# Substitutions in an antibody Fv directed at a Serratia RelE/ParE family toxin

Target, a type II toxin-antitoxin system toxin (possibly one domain of it): MADIYLTKTFQGFAARERISDATIVKAAREMQHQRYDANLGGCVYKKRIARAGAGKRGGYRVLIVFRDEDRLFFMRGFAKSERENISADELQGLKHLAALYSWSTTGSYGG

Starting Fv: VH: EVQLVESGGGLVQPGGSLRLSCAASGFTFSDYDMHWVRQAPGKGLEWVAYIDPGIGLTYYADSVKGRFTISADTSKNTAYLQMNSLRAEDTAVYYCARDRDPSGPSYLAYWGQGTLVTVSS VL: DIQMTQSPSSLSASVGDRVTITCRASQSIRSFLAWYQQKPGKAPKLLIYSASSLQSGVPSRFSGSRSGTDFTLTISSLQPEDFATYYCQQVYEMPYTFGQGTKVEIK

Computed backbone of the complex, before any changes:
């Protein structure tokens, strides 16, 4: 099992959207098996999780996940909505934050 | 039947602007990622831009970043490419394309027939 | 950015020949690779996705394979309608770069 980390922003989203821990764990397993929807560079990924629905594709939630080896950081979530768009500046901010996590971890072993 | 129809190409001078449209039909527009790919005359394919219309996530090739803006209007089932500060090297046929599947990697299974943009003084 | 180096840039072949086109990625892309066929004046057509999966409606004489970062498109017995330009594309990490293309011509 990968180590799973949730940002405060993601935790708020998951609570609002009633996303269970089981759903998060499933998304994490899929990420570990390279099942994601887009690789945005810098080990930042877009991952869709479907809502329960009939035989047609229904509403979905989009997760932004940073992966550092066997650690997965769930950074943000978006419900399908025009009001929850991600900007290019915001994406760059998430990638910058992800890079800081990687550098901090490396520096922790003071070498 | 999935259909993508590009429009808005034409002749424009260097430094000018042009807006391309990609009218989509035959699928739920907000469920699929959309791309622009261009091809200069006699040259190969170059990936240009990406949008997830459902959440507005965008991404650009370095060659166009800061000059081009991809957008989508889900109420009109249309993606757009706003091209500013055009250069001679932007001369190409511009295709819009849609992912094969609503999730997973972006294998481009559906393409429009393209619209020609010519940047010349 | 991930560079895709395609070879050869062109080749001449006869109907019935076995044709092999290769594409090398500058880093691991796993199997996130597509092959496209393009005829003059037409949009590209997806042939192979996920390195080796045949797109619906594509003849079985087309096949794809992967060895590490080397990818191969094979046409087992070239047909008249296969004279075209072929492109690989990585879809592992944005920007989704193409190879420079391989033109297959009548000998």
């Amino acid at each position: 099992m990968a180590d799973i980390y949730l940002t405060k922003t993601f935790q708020g989203f998951a609570a609002r959207e009633r996303i269970s821990d089981a759903t998060i764990v499933k998304a994490a397993r899929e990420m570990q098996h390279q099942r994601y929807d887009a690789n945005l560079g810098g080990c930042v990924y877009k991952k869709r999780i479907a809502r329960a629905g009939a035989g047609k594709r229904g509403g979905y939630r989009v997760l932004i996940v940073f992966r550092d080896e066997d650690r997965l950081f769930f950074m943000r979530g978006f419900a399908k909505s025009e009001r929850e768009n991600i900007s290019a500046d915001e994406l760059q901010g998430l990638k910058h934050l992800a890079a800081l996590y990687s550098w901090s971890t490396t520096g922790s072993y003071g070498g | 039947e999935v259909q993508l129809v590009e429009s808005g190409g034409g002749l424009v001078q260097p430094g000018g602007s042009l807006r391309l449209s990609c009218a989509a039909s035959g699928f739920t527009f907000s469920d699929y990622d959309m791309h622009w790919v261009r091809q200069a005359p006699g040259k190969g394919l170059e990936w240009v831009a990406y949008i997830d219309p459902g959440i507005g996530l965008t991404y650009y090739a370095d060659s166009v970043k800061g000059r081009f803006t991809i957008s989508a209007d889900t109420s009109k089932n249309t993606a757009y490419l706003q091209m500013n500060s055009l250069r001679a090297e932007d001369t190409a046929v511009y295709y819009c394309a849609r992912d094969r599947d609503p999730s997973g990697p972006s294998y481009l299974a559906y393409w429009g027939q393209g619209t020609l943009v010519t940047v010349s003084s | 950015d991930i560079q895709m180096t395609q070879s050869p840039s062109s080749l001449s072949a006869s109907v019935g020949d076995r044709v092999t086109i290769t594409c090398r990625a500058s880093q691991s892309i796993r199997s996130f690779l597509a092959w496209y066929q393009q005829k003059p004046g037409k949009a590209p057509k997806l042939l192979i996705y996920s390195a080796s999966s045949l797109q619906s409606g594509v003849p079985s004489r087309f096949s794809g394979s992967r060895s590490g970062t080397d990818f191969t498109l094979t046409i087992s017995s070239l047909q008249p309608e296969d004279f075209a330009t072929y492109y690989c594309q990585q879809v592992y990490e944005m920007p989704y770069t193409f190879g420079q293309g391989t033109k297959v011509e009548i000998k």

The site spanned target strands bearing D37, N39, L40, K46, R48, Y60, V62 and F78, flanked by Q34, Y36, K80 and I86. Numbering is sequential along each chain. Antibody residues are marked heavy or light, and unmarked residues are the target's.

All structures and outcomes were computed, and none came from an assay. Each round was compared with the working design, initially the starting Fv, and substitutions were kept only when predicted binding improved.

## Round 1: heavy D31->Y, D33->E and G104->I

Heavy D31 had a salt bridge to K80 and a backbone hydrogen bond to R48. Heavy D33 paired with K46 and R48, and the heavy G104 backbone bonded to D37. Predicted binding was sharply down, and the variant could not be placed reliably. Lost charge, a longer acid or added bulk could each have been responsible.

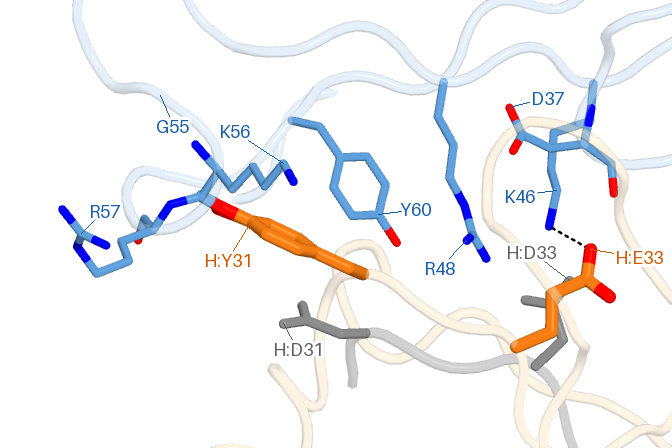
Heavy D31->Y and D33->E near K46, R48 and Y60, with old side chains gray, new ones orange and target residues blue. Dashes in these pictures mark polar contacts in a single prediction; the text counts only contacts that most of the models share.

## Round 2: heavy Y50->S and S103->P, light Y96->W

Heavy Y50 hydrogen-bonded to K46, while heavy S103 grazed D37 and R48, and light Y96 grazed A38 and N39. The variant showed much poorer predicted binding. No dependable complex emerged. Serine was probably too short to reach K46, although proline might also have distorted CDR-H3.

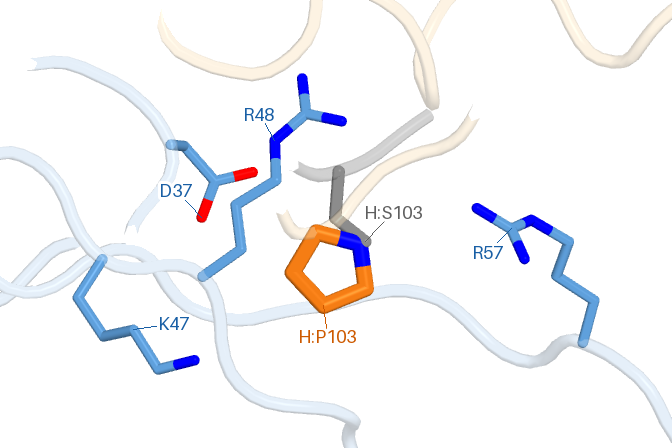
Heavy S103->P near D37, R48 and R57.

## Round 3: heavy D52->L, L57->Q and S103->I

Heavy D52 formed a salt bridge with K46, heavy L57 lay against L40, K46 and I86, and heavy S103 brushed D37 and R48. With these substitutions, predicted affinity fell steeply, leaving the binding mode uncertain. A hydrocarbon beside a lysine and an amide in a nonpolar patch were both plausible mismatches.

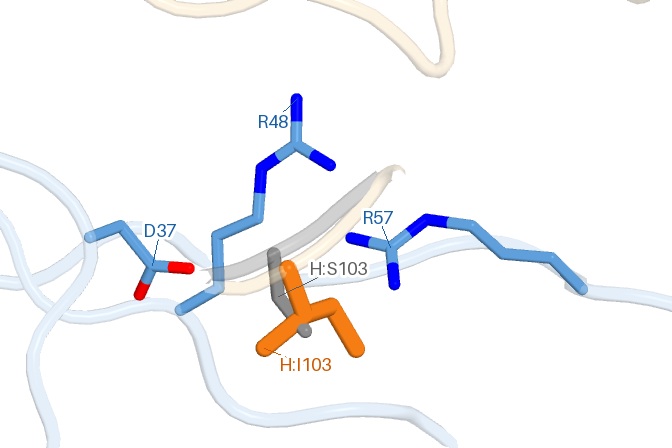
Heavy S103->I, laid onto the earlier design's pose, near D37, R48 and R57.

## Round 4: heavy S103->T, light F32->K

Heavy S103 was in marginal contact with D37 and R48, and light F32 rested on Y36. The changes seemed to do little for modelled binding. Heavy T103 packed against R48, and light K32 hydrogen-bonded to Y36 and the Q34 backbone. These polar bonds may simply have offset the lost aromatic packing.

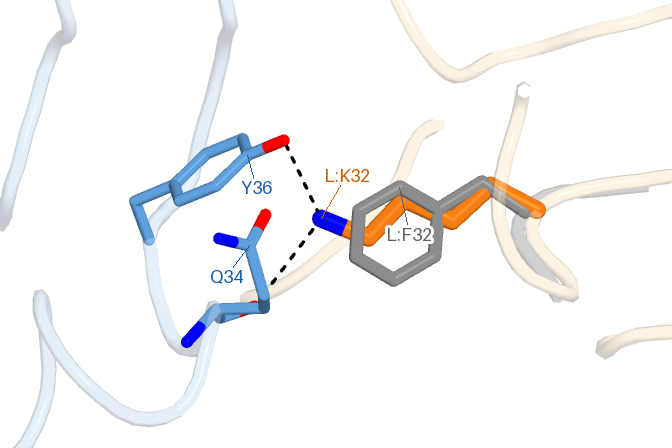
Light F32->K beside Q34 and Y36.

## Round 5: heavy S103->T, light E93->I

Heavy S103 skimmed D37 and R48, and light E93 packed against N39 and G41. Computed binding was essentially unaffected. Heavy T103 reached R48 and Y60, and light I93 kept both of the glutamate's partners, suggesting that the charge was dispensable. Light M94 lost its packing on L40.

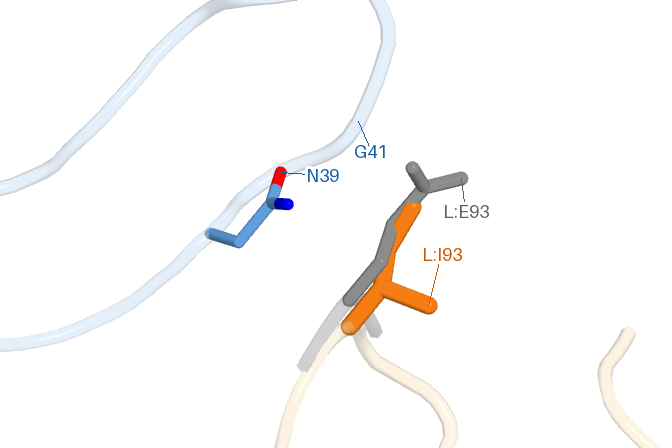
Light E93->I beside N39 and G41.

## Round 6: heavy G54->I, light F32->K and E93->I

Heavy G54 shared a backbone hydrogen bond with S81, light F32 leaned on Y36, and light E93 touched N39 and G41. Predicted binding was up, and all three substitutions entered the working design.

Heavy I54 packed against Y60 and V62. Light K32 contacted Y36 and bonded to the Q34 backbone, while light I93 retained N39. Heavy D31 gained packing on Y60, heavy D52 on K46 and heavy I55 on I86. The salt bridge from heavy D31 to K80 disappeared, as did the backbone bonds from light Y92 and M94 to N39.

Covering a nonpolar surface that glycine could not reach was the likeliest benefit, since each light substitution had appeared in a neutral round. Heavy G54->I was never tested alone, however.

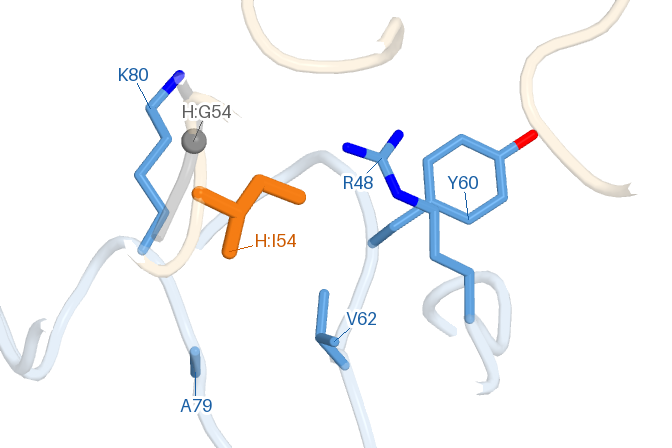
Heavy G54->I near Y60, V62 and K80.

## Round 7: heavy D31->Y and I55->L

Heavy D31 now packed on Y60 and bonded through its backbone to R48. Heavy I55 sat against V62, F78 and I86, with a backbone bond to the last. The variant showed far weaker predicted binding and no trustworthy orientation. Tyrosine removed an acid from a basic neighborhood, and leucine's different branching may have fitted the hydrophobic patch poorly.

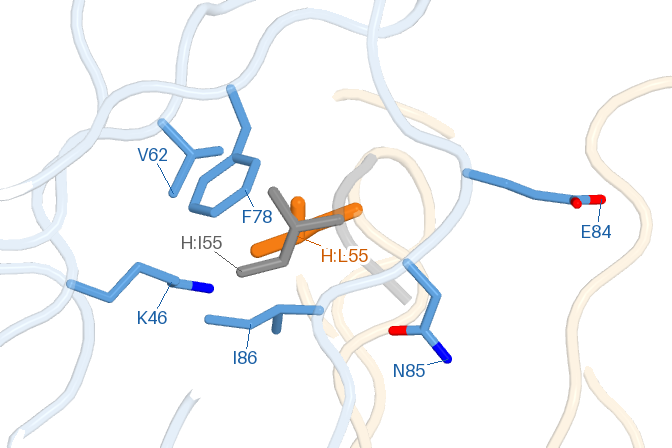
Heavy I55->L near V62, F78 and I86.

## Round 8: heavy D31->F, light R30->T

Heavy D31 contacted R48 and Y60, and light R30 packed on Q34. With this pair introduced, predicted affinity fell. Heavy F31 kept the R48 backbone bond and packed against K56, G59 and Y60, but light T30 made no lasting contact. The bond from heavy S30 to K80 and the packing of heavy I54 on Y60 were lost. The ring's added contacts apparently did not repay these losses.

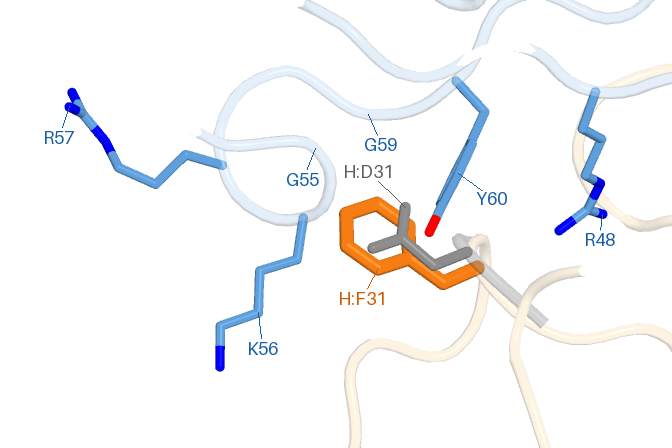
Heavy D31->F near R48, K56, G59 and Y60.

## Round 9: heavy L57->I and G104->S

Heavy L57 covered L40 and I86, and the heavy G104 backbone bonded to D37. The changes seemed to hurt predicted binding. Heavy I57 kept both partners, whereas heavy S104 had no steady one. Heavy P105 met D37, heavy D99 replaced heavy D52 in pairing with R48, and heavy I54 left Y60. Glycine may have permitted a loop shape that a side chain disturbed.

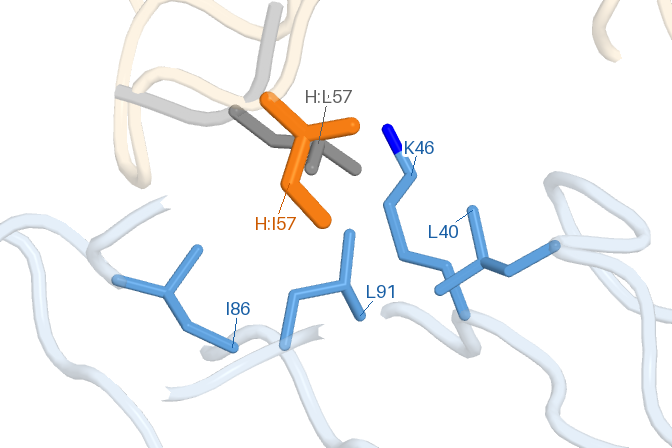
Heavy L57->I near L40, I86 and L91.

## Round 10: heavy D52->A and G104->E

Heavy D52 had salt bridges to both K46 and R48, and heavy G104 bonded to D37. Computed binding was greatly diminished, with no reliable arrangement of the partners. Alanine could form neither salt bridge, and glutamate may have been repelled by D37.

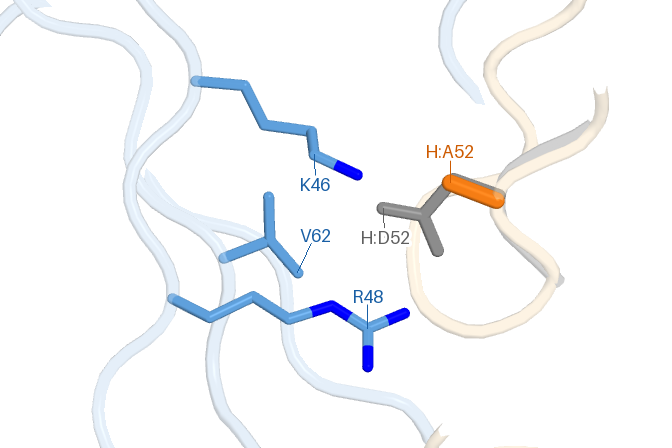
Heavy D52->A, laid onto the earlier design's pose, near K46, R48 and V62.

## Round 11: heavy S30->I, D33->S and I55->V

Heavy S30 hydrogen-bonded to K80, heavy D33 paired with K46 and R48, and heavy I55 lay on V62, F78 and I86. Predicted binding was down by a wide margin. Heavy I30 packed on K80 and gained a backbone bond to R48, and heavy V55 preserved the isoleucine's contacts. Heavy S33 offered only a hydrogen bond to K46, making the lost salt bridges the most likely cause.

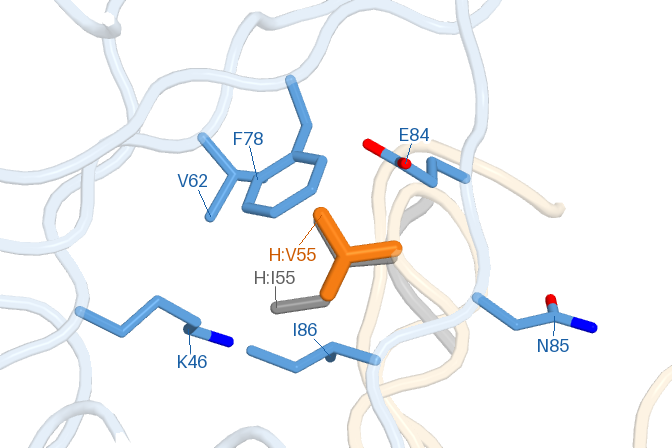
Heavy I55->V near V62, F78 and I86.

## Round 12: heavy L57->I and P102->E

Heavy L57 packed against L40 and I86, and heavy P102 against Y60. The variant showed poorer predicted binding. Both positions kept their partners, heavy E102 added a backbone bond to R48, and heavy D31 regained its K80 salt bridge. However, heavy I54 lost its packing on Y60, as did light K32 on Y36. Removing proline may have loosened CDR-H3, though heavy L57->I, shared with round 9, was also suspect.

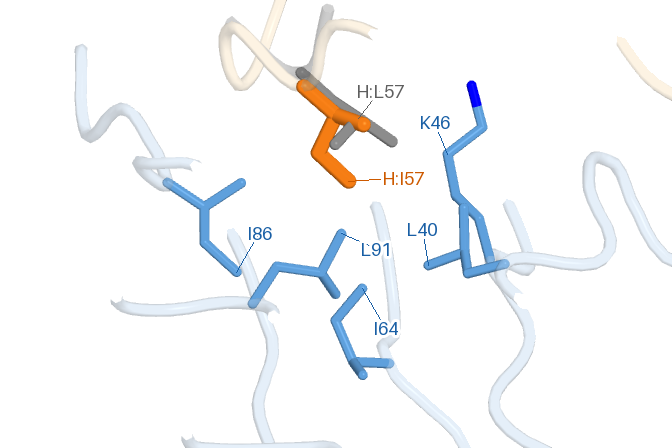
Heavy L57->I near L40, I64 and I86.

## Round 13: heavy S30->T and D31->N, light Y96->W

Heavy S30 bonded to K80, heavy D31 touched R48 and Y60, and light Y96 grazed A38. With these substitutions, modelled affinity declined. Heavy T30 packed on K80 and bonded through its backbone to R48. Heavy N31 kept the aspartate's contacts and added bonds to the K56 and G58 backbones, while light W96 had no steady partner. The contacts did not readily explain the decline, though the lost negative charge may have mattered.

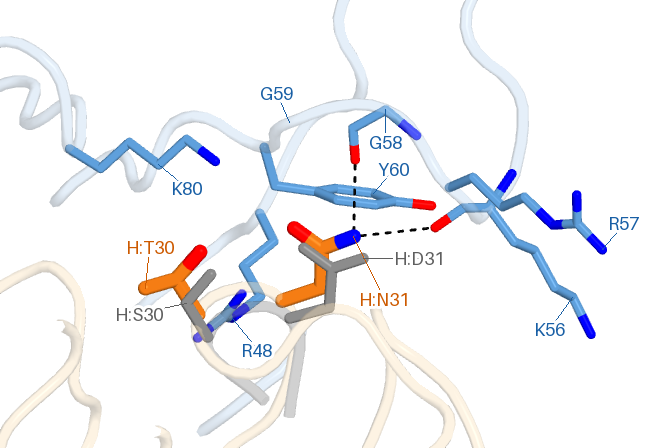
Heavy D31->N and S30->T near R48, K56, G58, Y60 and K80.

## Round 14: heavy D31->L and G56->Y, light Y96->W

Heavy D31 engaged R48 and Y60, heavy G56 brushed N85 and I86, and light Y96 just reached A38. The changes seemed to hurt predicted binding badly, and no credible complex resulted. The acid at heavy 31 was again missing, and tyrosine may have crowded the CDR-H2 turn.

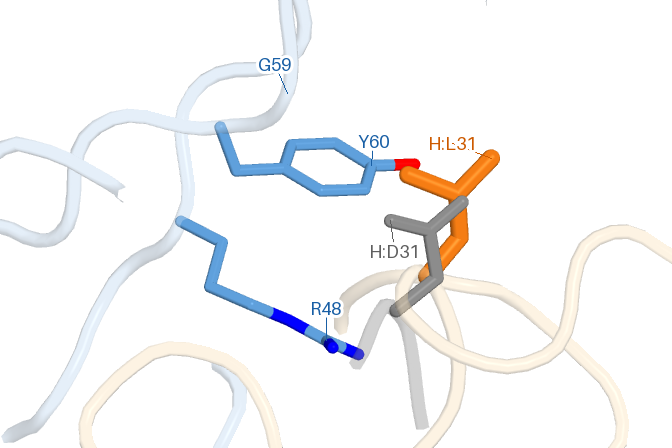
Heavy D31->L near R48, G59 and Y60.

## Round 15: heavy Y50->F, L57->V and P102->F

Heavy Y50 bonded to K46, heavy L57 rested on L40 and I86, and heavy P102 on Y60. Computed binding was strongly reduced, and the Fv's placement was unresolved. As in round 2, the tyrosine hydroxyl that reached K46 was gone, but a shorter heavy 57 or a bulkier heavy 102 could also have contributed.

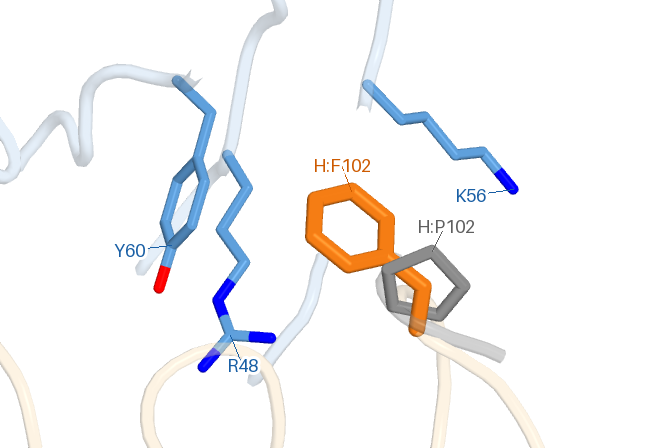
Heavy P102->F near R48, K56 and Y60.

## Round 16: heavy S103->T and A109->G

Heavy S103 lightly touched D37, R48 and Y60, and heavy A109 had no steady target contact. Predicted binding was up, and both substitutions were kept. Heavy T103 packed against Y60, while heavy G109 stayed clear of the target. Because threonine had appeared in two neutral rounds, any benefit may have depended on heavy I54 also covering Y60. Alternatively, glycine may have adjusted CDR-H3 indirectly.

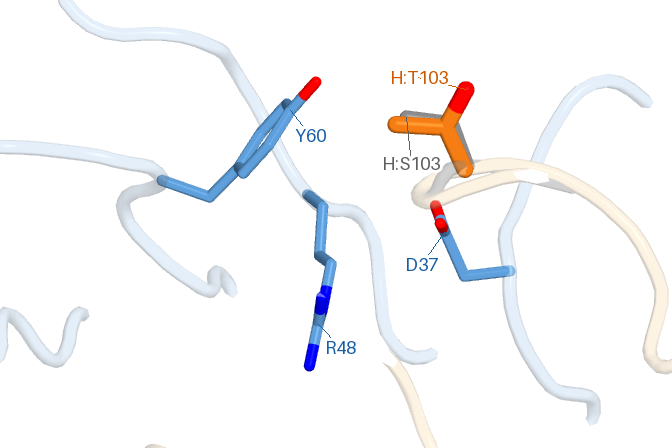
Heavy S103->T near D37, R48 and Y60.

## The resulting design

The round 16 variant was the best overall, combining heavy G54->I, S103->T and A109->G with light F32->K and E93->I. Its predicted binding was far better than that of the starting Fv, although the modelled interface was only moderately confident.

Final Fv: VH: EVQLVESGGGLVQPGGSLRLSCAASGFTFSDYDMHWVRQAPGKGLEWVAYIDPIIGLTYYADSVKGRFTISADTSKNTAYLQMNSLRAEDTAVYYCARDRDPTGPSYLGYWGQGTLVTVSS VL: DIQMTQSPSSLSASVGDRVTITCRASQSIRSKLAWYQQKPGKAPKLLIYSASSLQSGVPSRFSGSRSGTDFTLTISSLQPEDFATYYCQQVYIMPYTFGQGTKVEIK

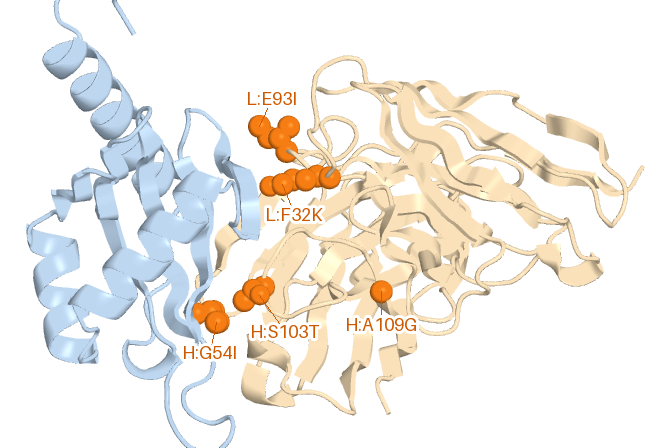
The final complex, with the target pale blue, the Fv pale orange and side chains that differ from the start as orange spheres.

## What the predictions favored at this site

The predictions favored aspartates at heavy 33 and 52 to pair with K46 and R48, with tyrosine at heavy 50 bonding to K46. Beside this charged center they favored nonpolar cover: isoleucines at heavy 54 and 55 over Y60, V62, F78 and I86, leucine at heavy 57 over L40 and I86, and heavy Y59 against L40 and L91. Y60 was further enclosed by heavy D31, P102 and T103, and heavy S30 bonded to K80. The light chain appeared more tolerant, accepting phenylalanine or lysine at 32 and glutamate or isoleucine at 93.

The models argued against replacing the acids at heavy 31, 33 and 52, giving heavy G104 a side chain near D37, or reshaping heavy I55 and L57, even conservatively. Light Y96->W also appeared only in poorer variants. Every substitution was tested alongside others, so these preferences remained inferences.